# A nanobody on the edge of a fish galectin

An arginine stands out on this target, a galectin from teleost fish. Its long, positively charged side chain projects from a β-strand that also carries leucine, serine and isoleucine, and a nanobody was modelled against that strand. However plausible they seem, all the structures and binding effects described here were computed and not measured.

Target sequence: MLITINGQVKPNAKMFTVDFLRGKDIAFHFNPRFNEGGKQAIVRNHKMGDRWGKEERGIQTQFPFVPNTPFEMKILCTFNEFKVAVNNTQVLEFKHRIRELSQINRLSIYNDINLASVRAETLP

Starting nanobody: QVQLQESGGGLVQAGGSLRLSCAASGRTLSNFKVAWFRQTPGKEREFVAAINMRDGHTLYADSVKGRLTISRGNAKNTVSLQMNVLKPDDTAVYYCAANFTLNNGYHVYWGQGTQVTVSS

Predicted complex (target, then binder):
Amino acid sequence: MLITINGQVKPNAKMFTVDFLRGKDIAFHFNPRFNEGGKQAIVRNHKMGDRWGKEERGIQTQFPFVPNTPFEMKILCTFNEFKVAVNNTQVLEFKHRIRELSQINRLSIYNDINLASVRAETLP
Amino acid sequence: QVQLQESGGGLVQAGGSLRLSCAASGRTLSNFKVAWFRQTPGKEREFVAAINMRDGHTLYADSVKGRLTISRGNAKNTVSLQMNVLKPDDTAVYYCAANFTLNNGYHVYWGQGTQVTVSS
């Protein structure tokens, strides 16, 4: 499954969030933060049984989101992990913690982001 | 939580008709936008039709205009896709998706799909 998001970070953004959910649980929480103690970070986690797991913060590039600037983000769910690319450059991977992939049936995008389009594709 | 289940797919000869249904459970669709998409193997998912459940406004892809009709279903909390004058090119898995905006968030739910096969 491939999700393509064309969006724009709001001018004075604090953060935005993309959640992939399995019922009430969050399989993949993707949370760019624009000023966390003066620094930018991308926080990823899962939530199961109303409890957050361990945060992951490493990224493979410089922070890719610029306030008030359009971007294209692709989130690929493979058998083993979520892969995130922004403007055709891979930024991070997140190995699956919730393994029932067929039960992930909800996408939520919220906080300081304006959406132009969201597309979902099923890959062979 | 919302769960979507498609039904009504099957095998039909070219020129024939099918009626697909999308049933929701867990929450009423009254404020949702509901859309049908279709996908053939090796191709990107194609938009087919959408309905705004609040006001009944509809939108159709050019490739299906005049042949397919999206509407609120007869059963409570359902959306129908009436498919007429079917062509072999309409063969695909048809997916129902529902989306809404709440509390400055965008939310999408989707089903597992139903197969439509149109024989020549």

Residues are numbered sequentially along each chain, without an antibody numbering scheme. Every change was made in the binder, and each trial began from, and was compared with, the best design so far: the incumbent.

In the starting model, the binder's CDR3 ran alongside the strand. Binder Tyr106, Val108 and framework Trp110 formed backbone hydrogen bonds with target Ile109, Leu107 and Asn105, respectively. Between them, binder His107 hydrogen-bonded to target Ser108, and binder Tyr109 met the arginine, target Arg106. Framework residues Gln39, Glu44 and Arg45 reached the target's C-terminal end.

## The CDR3 loop

In trial 1, the variant carrying Asn104Gly and Val108Leu was predicted to bind the target more avidly than the starting design. Binder position 104 only grazed the target, near Tyr110, with either residue. Leu108 kept valine's backbone bond to target Leu107 and added side-chain packing against it, while binder His107 lost its packing on target Ser108. Leucine's longer reach toward a nonpolar neighbor is a plausible cause of the gain, though the changes were not separated. Both were carried forward.

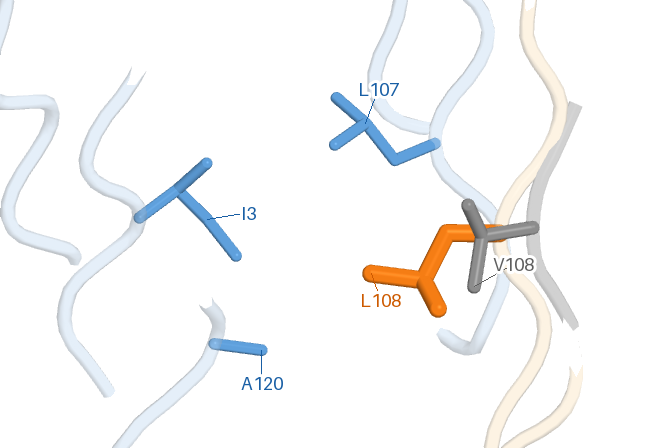
Val108Leu beside target Ile3, Leu107 and Ala120, with the old side chain gray, the new one orange and the target's residues blue. Only one of the repeated predictions is pictured each time, with dashes for its possible hydrogen bonds; a bond that most other predictions lack is treated as absent in the text.

Trial 2 adopted Phe100Arg, and the model had the target held more tightly. Neither residue made steady contact with the target from this CDR3 position. Elsewhere, binder Arg45 traded its hydrogen bond to target Thr122 for packing on target Ala120 and a bond to that residue's backbone, and binder Trp110 came away from target Ile104. Any benefit was presumably indirect, and the contacts did not explain it. Arg100 joined the incumbent.

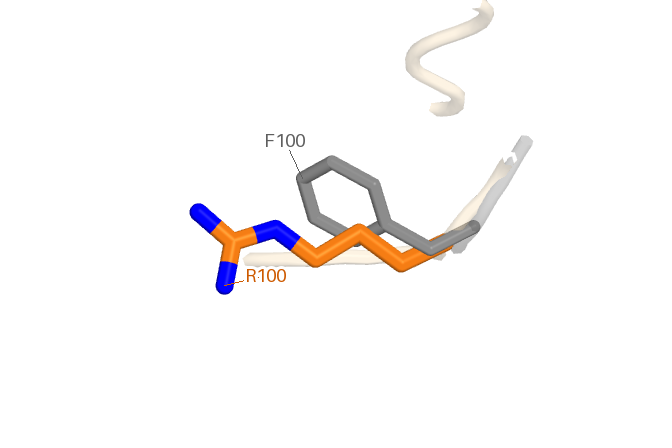
Phe100Arg, with no target residue close enough to be drawn.

## Along the strand at target Arg106 and Leu107

When Tyr106Asn and Tyr109Ile were applied in trial 3, predicted contact with the target weakened sharply. The variant could not be placed with confidence. In the incumbent, Tyr106 had covered a hydrophobic patch formed by target Ile109, Leu115 and Val118, and Tyr109 had rested on target Arg106. Small, polar asparagine seemed poorly suited to that patch, but either loss could have been responsible.

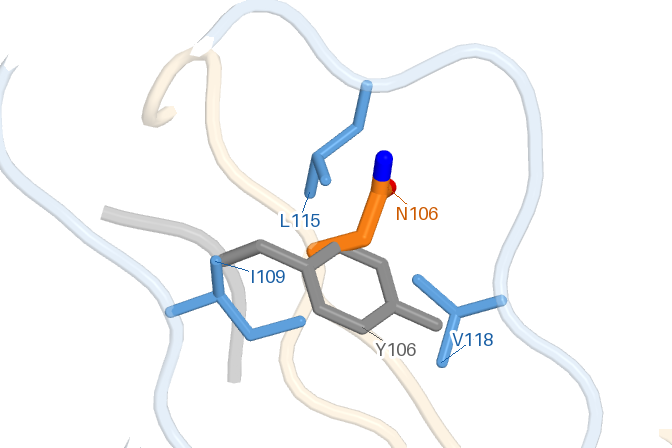
Tyr106Asn, laid onto the earlier design's pose, with target Ile109, Leu115 and Val118.

Swapping in Leu108Val and Tyr109Glu in trial 4 left the nanobody a far weaker predicted binder. Yet Val108 retained the backbone bond and packing with target Leu107, and Glu109 both packed on target Arg106 and formed a salt bridge with it. Binder Trp110 gained a hydrogen bond to target Asn105, while binder Gln112 lost one to target Ser102. These contacts did not account for so large a drop, although they suggested that an opposite charge was no substitute for the tyrosine ring.

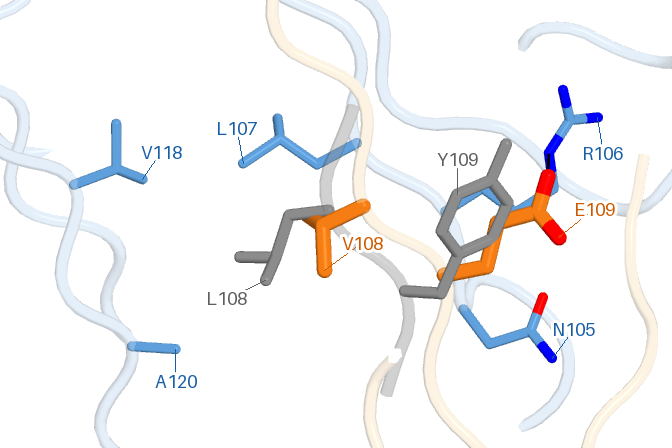
Leu108Val and Tyr109Glu with target Asn105, Arg106, Leu107, Val118 and Ala120.

The Leu108Met and Tyr109Lys variant of trial 5 was judged likely to bind far less avidly than the incumbent. No reliable pose emerged. Methionine preserved the nonpolar character facing target Leu107, whereas lysine put a flexible, positive chain where a ring had lain on target Arg106. Lysine was the likelier culprit on chemical grounds.

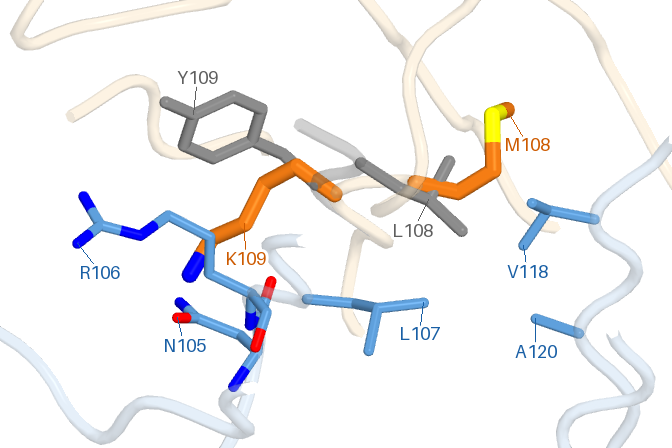
Leu108Met and Tyr109Lys, overlaid on the earlier pose, near target Arg106 and Leu107.

With Leu108Ser and Tyr109Gly adopted in trial 6, the target was expected to be held much more weakly. Its arrangement with the binder became uncertain. The changes removed most of the bulk that had packed on target Leu107 and Arg106, and glycine's flexibility may also have loosened the backbone pairing.

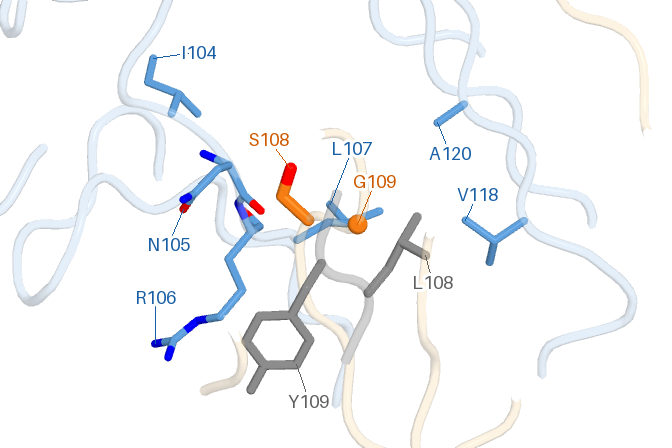
Leu108Ser and Tyr109Gly, placed on the earlier pose, with target Asn105, Arg106 and Leu107.

When trial 7 applied Tyr109Lys alone, modelled binding weakened greatly. Again there was no dependable pose, so the lysine did not need Met108 to do its damage. An aromatic ring can lie against arginine's flat guanidinium group in a cation–π interaction, and losing such a contact with target Arg106 would fit the poor showing of isoleucine, glutamate and glycine too. Lysine may have added repulsion.

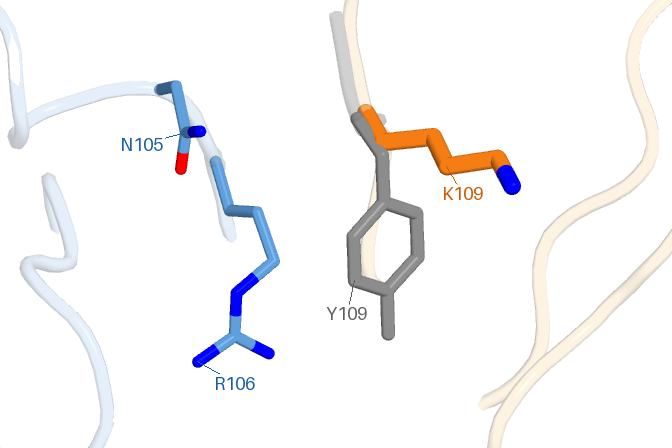
Tyr109Lys beside target Asn105 and Arg106.

Swapping in Leu108Gly and Tyr109Arg in trial 8 gave a much poorer binder by prediction. The model settled on no convincing complex. Glycine had no side chain to offer target Leu107, and arginine brought a like charge toward target Arg106 in place of the ring. Their separate costs could not be told apart.

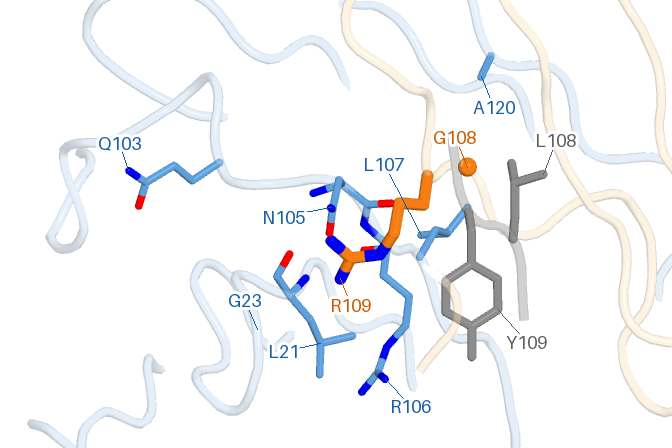
Leu108Gly and Tyr109Arg, set on the earlier pose, among target Leu21, Asn105, Arg106, Leu107 and Ala120.

## Around target Ser108 and Ile109

In trial 9, the Tyr106Pro and His107Gln variant was predicted to bind far less avidly than the incumbent. Its position on the target was unresolved. Glutamine could in principle have replaced histidine's hydrogen bond to target Ser108. Proline, however, lacks both an aromatic ring and a backbone NH, so it probably compromised the patch packing and the pairing with target Ile109.

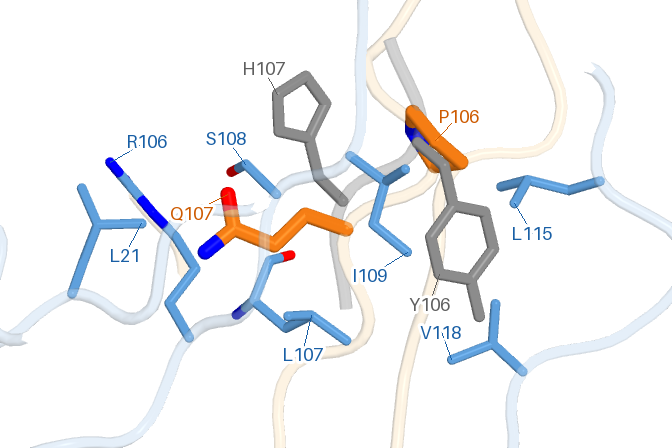
Tyr106Pro and His107Gln, laid onto the earlier pose, with target Ser108, Ile109, Leu115 and Val118.

Trial 10 adopted His107Asp, and the target was expected to be held about equally tightly. Aspartate kept a hydrogen bond to target Ser108 and added a salt bridge with target Arg106. Binder Trp110 regained contact with target Ile104, while binder Arg45 lost its packing on target Ala120. The cost of stripping water from charged groups may have offset the new bridge. The incumbent kept His107.

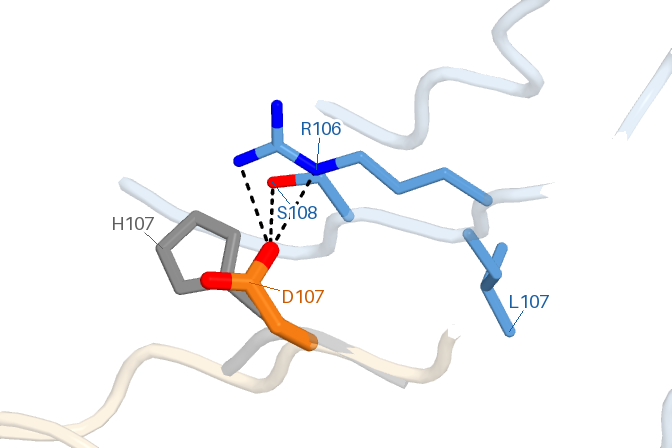
His107Asp with target Arg106, Leu107 and Ser108.

When Tyr106Ile was applied in trial 11, computed binding fell steeply. This change alone left the binder without a trustworthy pose. Isoleucine is hydrophobic and at home in strands, so those qualities were evidently not enough. Its shorter, branched side chain probably could not span target Ile109, Leu115 and Val118 as the ring had.

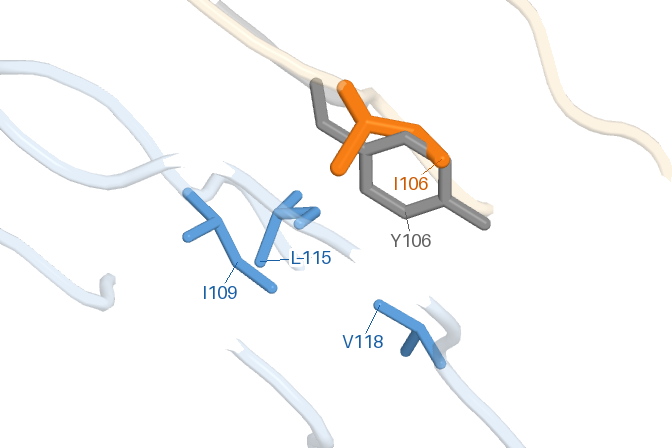
Tyr106Ile facing target Ile109, Leu115 and Val118.

Swapping in Tyr106Phe and Tyr109Arg in trial 12 left a far weaker predicted binder. Phe106 reproduced tyrosine's backbone bond to target Ile109 and its packing across the patch. Arg109 still lay against target Arg106, but with positive charges close together and no aromatic ring. Suspicion therefore fell on position 109, though phenylalanine was never tested alone.

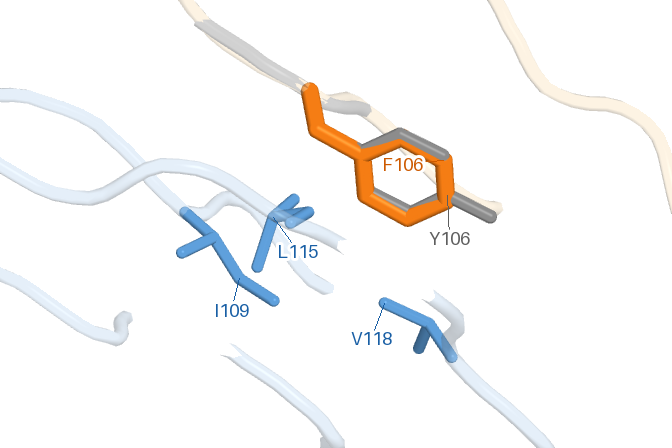
Tyr106Phe against target Ile109, Leu115 and Val118.

The Gly105Ile and Tyr106Leu variant of trial 13 was expected to bind much less avidly than the incumbent. It yielded no well-defined complex. Binder Gly105 had only brushed target Ile109 and Tyr110, and whether isoleucine fitted there remained unknown, since the loss of the ring at 106 could have explained the result by itself.

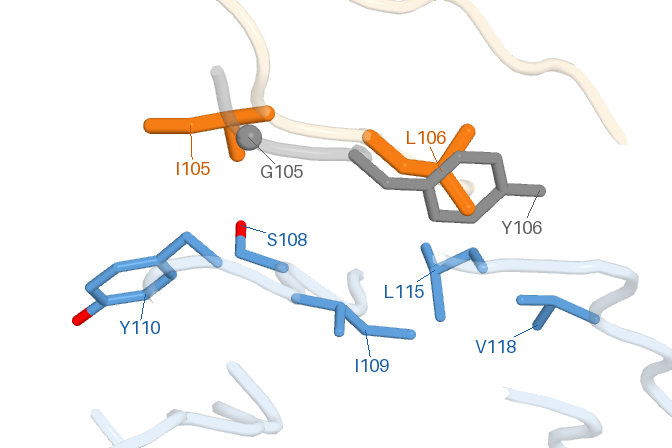
Gly105Ile and Tyr106Leu with target Ser108, Ile109, Tyr110, Leu115 and Val118.

## The strand from target Leu107 to Tyr110

With Leu108Arg adopted in trial 14, the predicted hold on the target was far weaker. No confident placement was found. Leucine had packed against target Leu107, and a long, charged side chain was probably hard to accommodate in that nonpolar setting, even with both tyrosines intact.

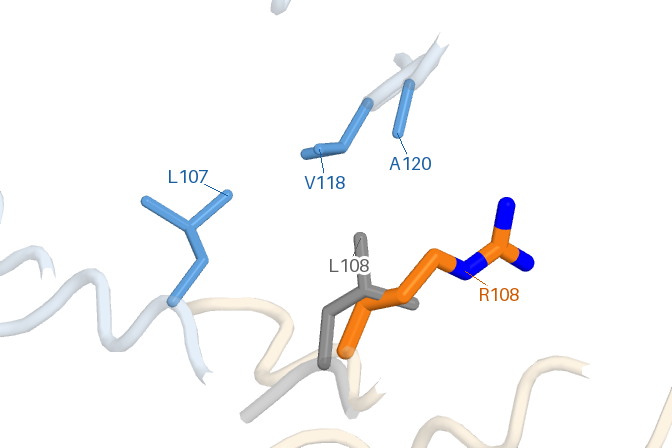
Leu108Arg, overlaid on the earlier pose, near target Leu107, Val118 and Ala120.

When trial 15 applied Tyr106Leu and His107Arg, modelled binding again weakened greatly. The pose was too uncertain to read contacts from. Leucine removed the ring from the hydrophobic patch, while arginine replaced the partner of target Ser108 and could have been repelled by target Arg106. Neither effect was isolated.

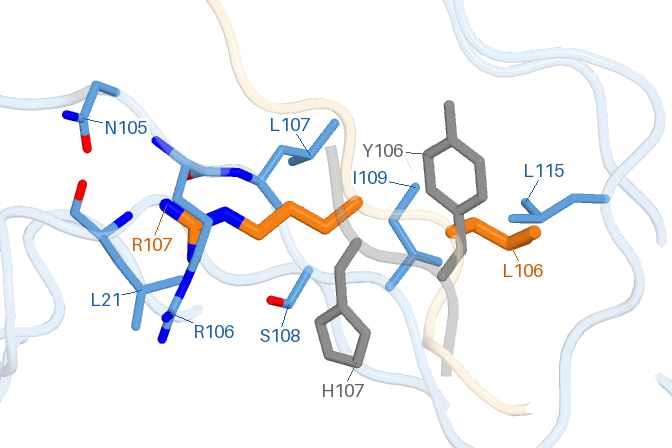
Tyr106Leu and His107Arg, placed on the earlier pose, with target Arg106, Ser108, Ile109 and Leu115.

Swapping in Gly105Met and His107Asp in trial 16 made the nanobody a stronger predicted binder. Where glycine had scarcely reached the target, methionine packed on target Ser108 and Tyr110. Asp107 again bonded to target Ser108 and bridged to target Arg106. Because aspartate alone had made little difference, the gain pointed to methionine's added packing, either by itself or in concert with aspartate. Both changes were kept.

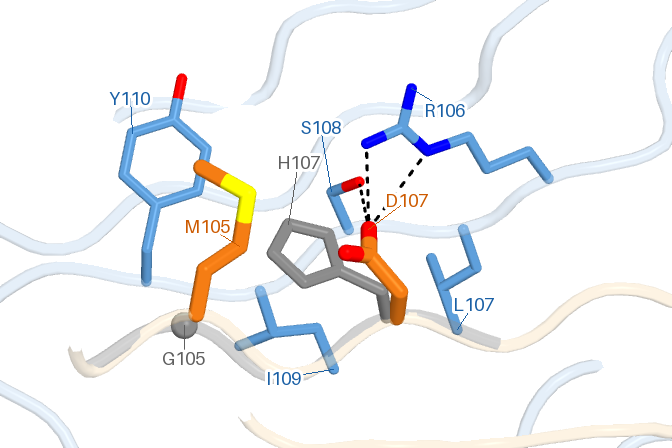
Gly105Met and His107Asp along target Arg106, Leu107, Ser108, Ile109 and Tyr110.

## What the site asks of a binder

The best design overall carried Phe100Arg, Asn104Gly, Gly105Met, His107Asp and Val108Leu. It had a confidently modelled interface and was predicted to bind far better than the starting nanobody.

Final nanobody: QVQLQESGGGLVQAGGSLRLSCAASGRTLSNFKVAWFRQTPGKEREFVAAINMRDGHTLYADSVKGRLTISRGNAKNTVSLQMNVLKPDDTAVYYCAANRTLNGMYDLYWGQGTQVTVSS

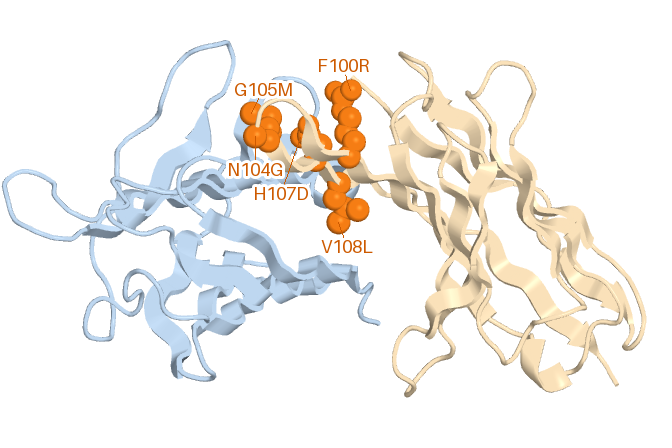
The whole final complex, with the target pale blue, the binder pale orange and side chains that differ from the start as orange spheres.

The predictions favored a binder whose backbone paired with target Asn105, Leu107 and Ile109. On that scaffold, they favored tyrosine at binder position 106, over the hydrophobic patch, and at 109, against target Arg106. Nonpolar leucine suited position 108, and methionine at 105 extended the packing to target Tyr110. Position 107 accepted histidine or aspartate, each bonding to target Ser108. Binder Trp110, never varied, packed on target Met1 and residues 104 to 107, with other framework residues touching the target's C-terminal end.

The predictions disfavored non-aromatic residues at binder positions 106 and 109, even one that offered a salt bridge, and positive charge at 108 or 109. Above all, they favored keeping the rings and backbone pairing intact while adding packing beside them.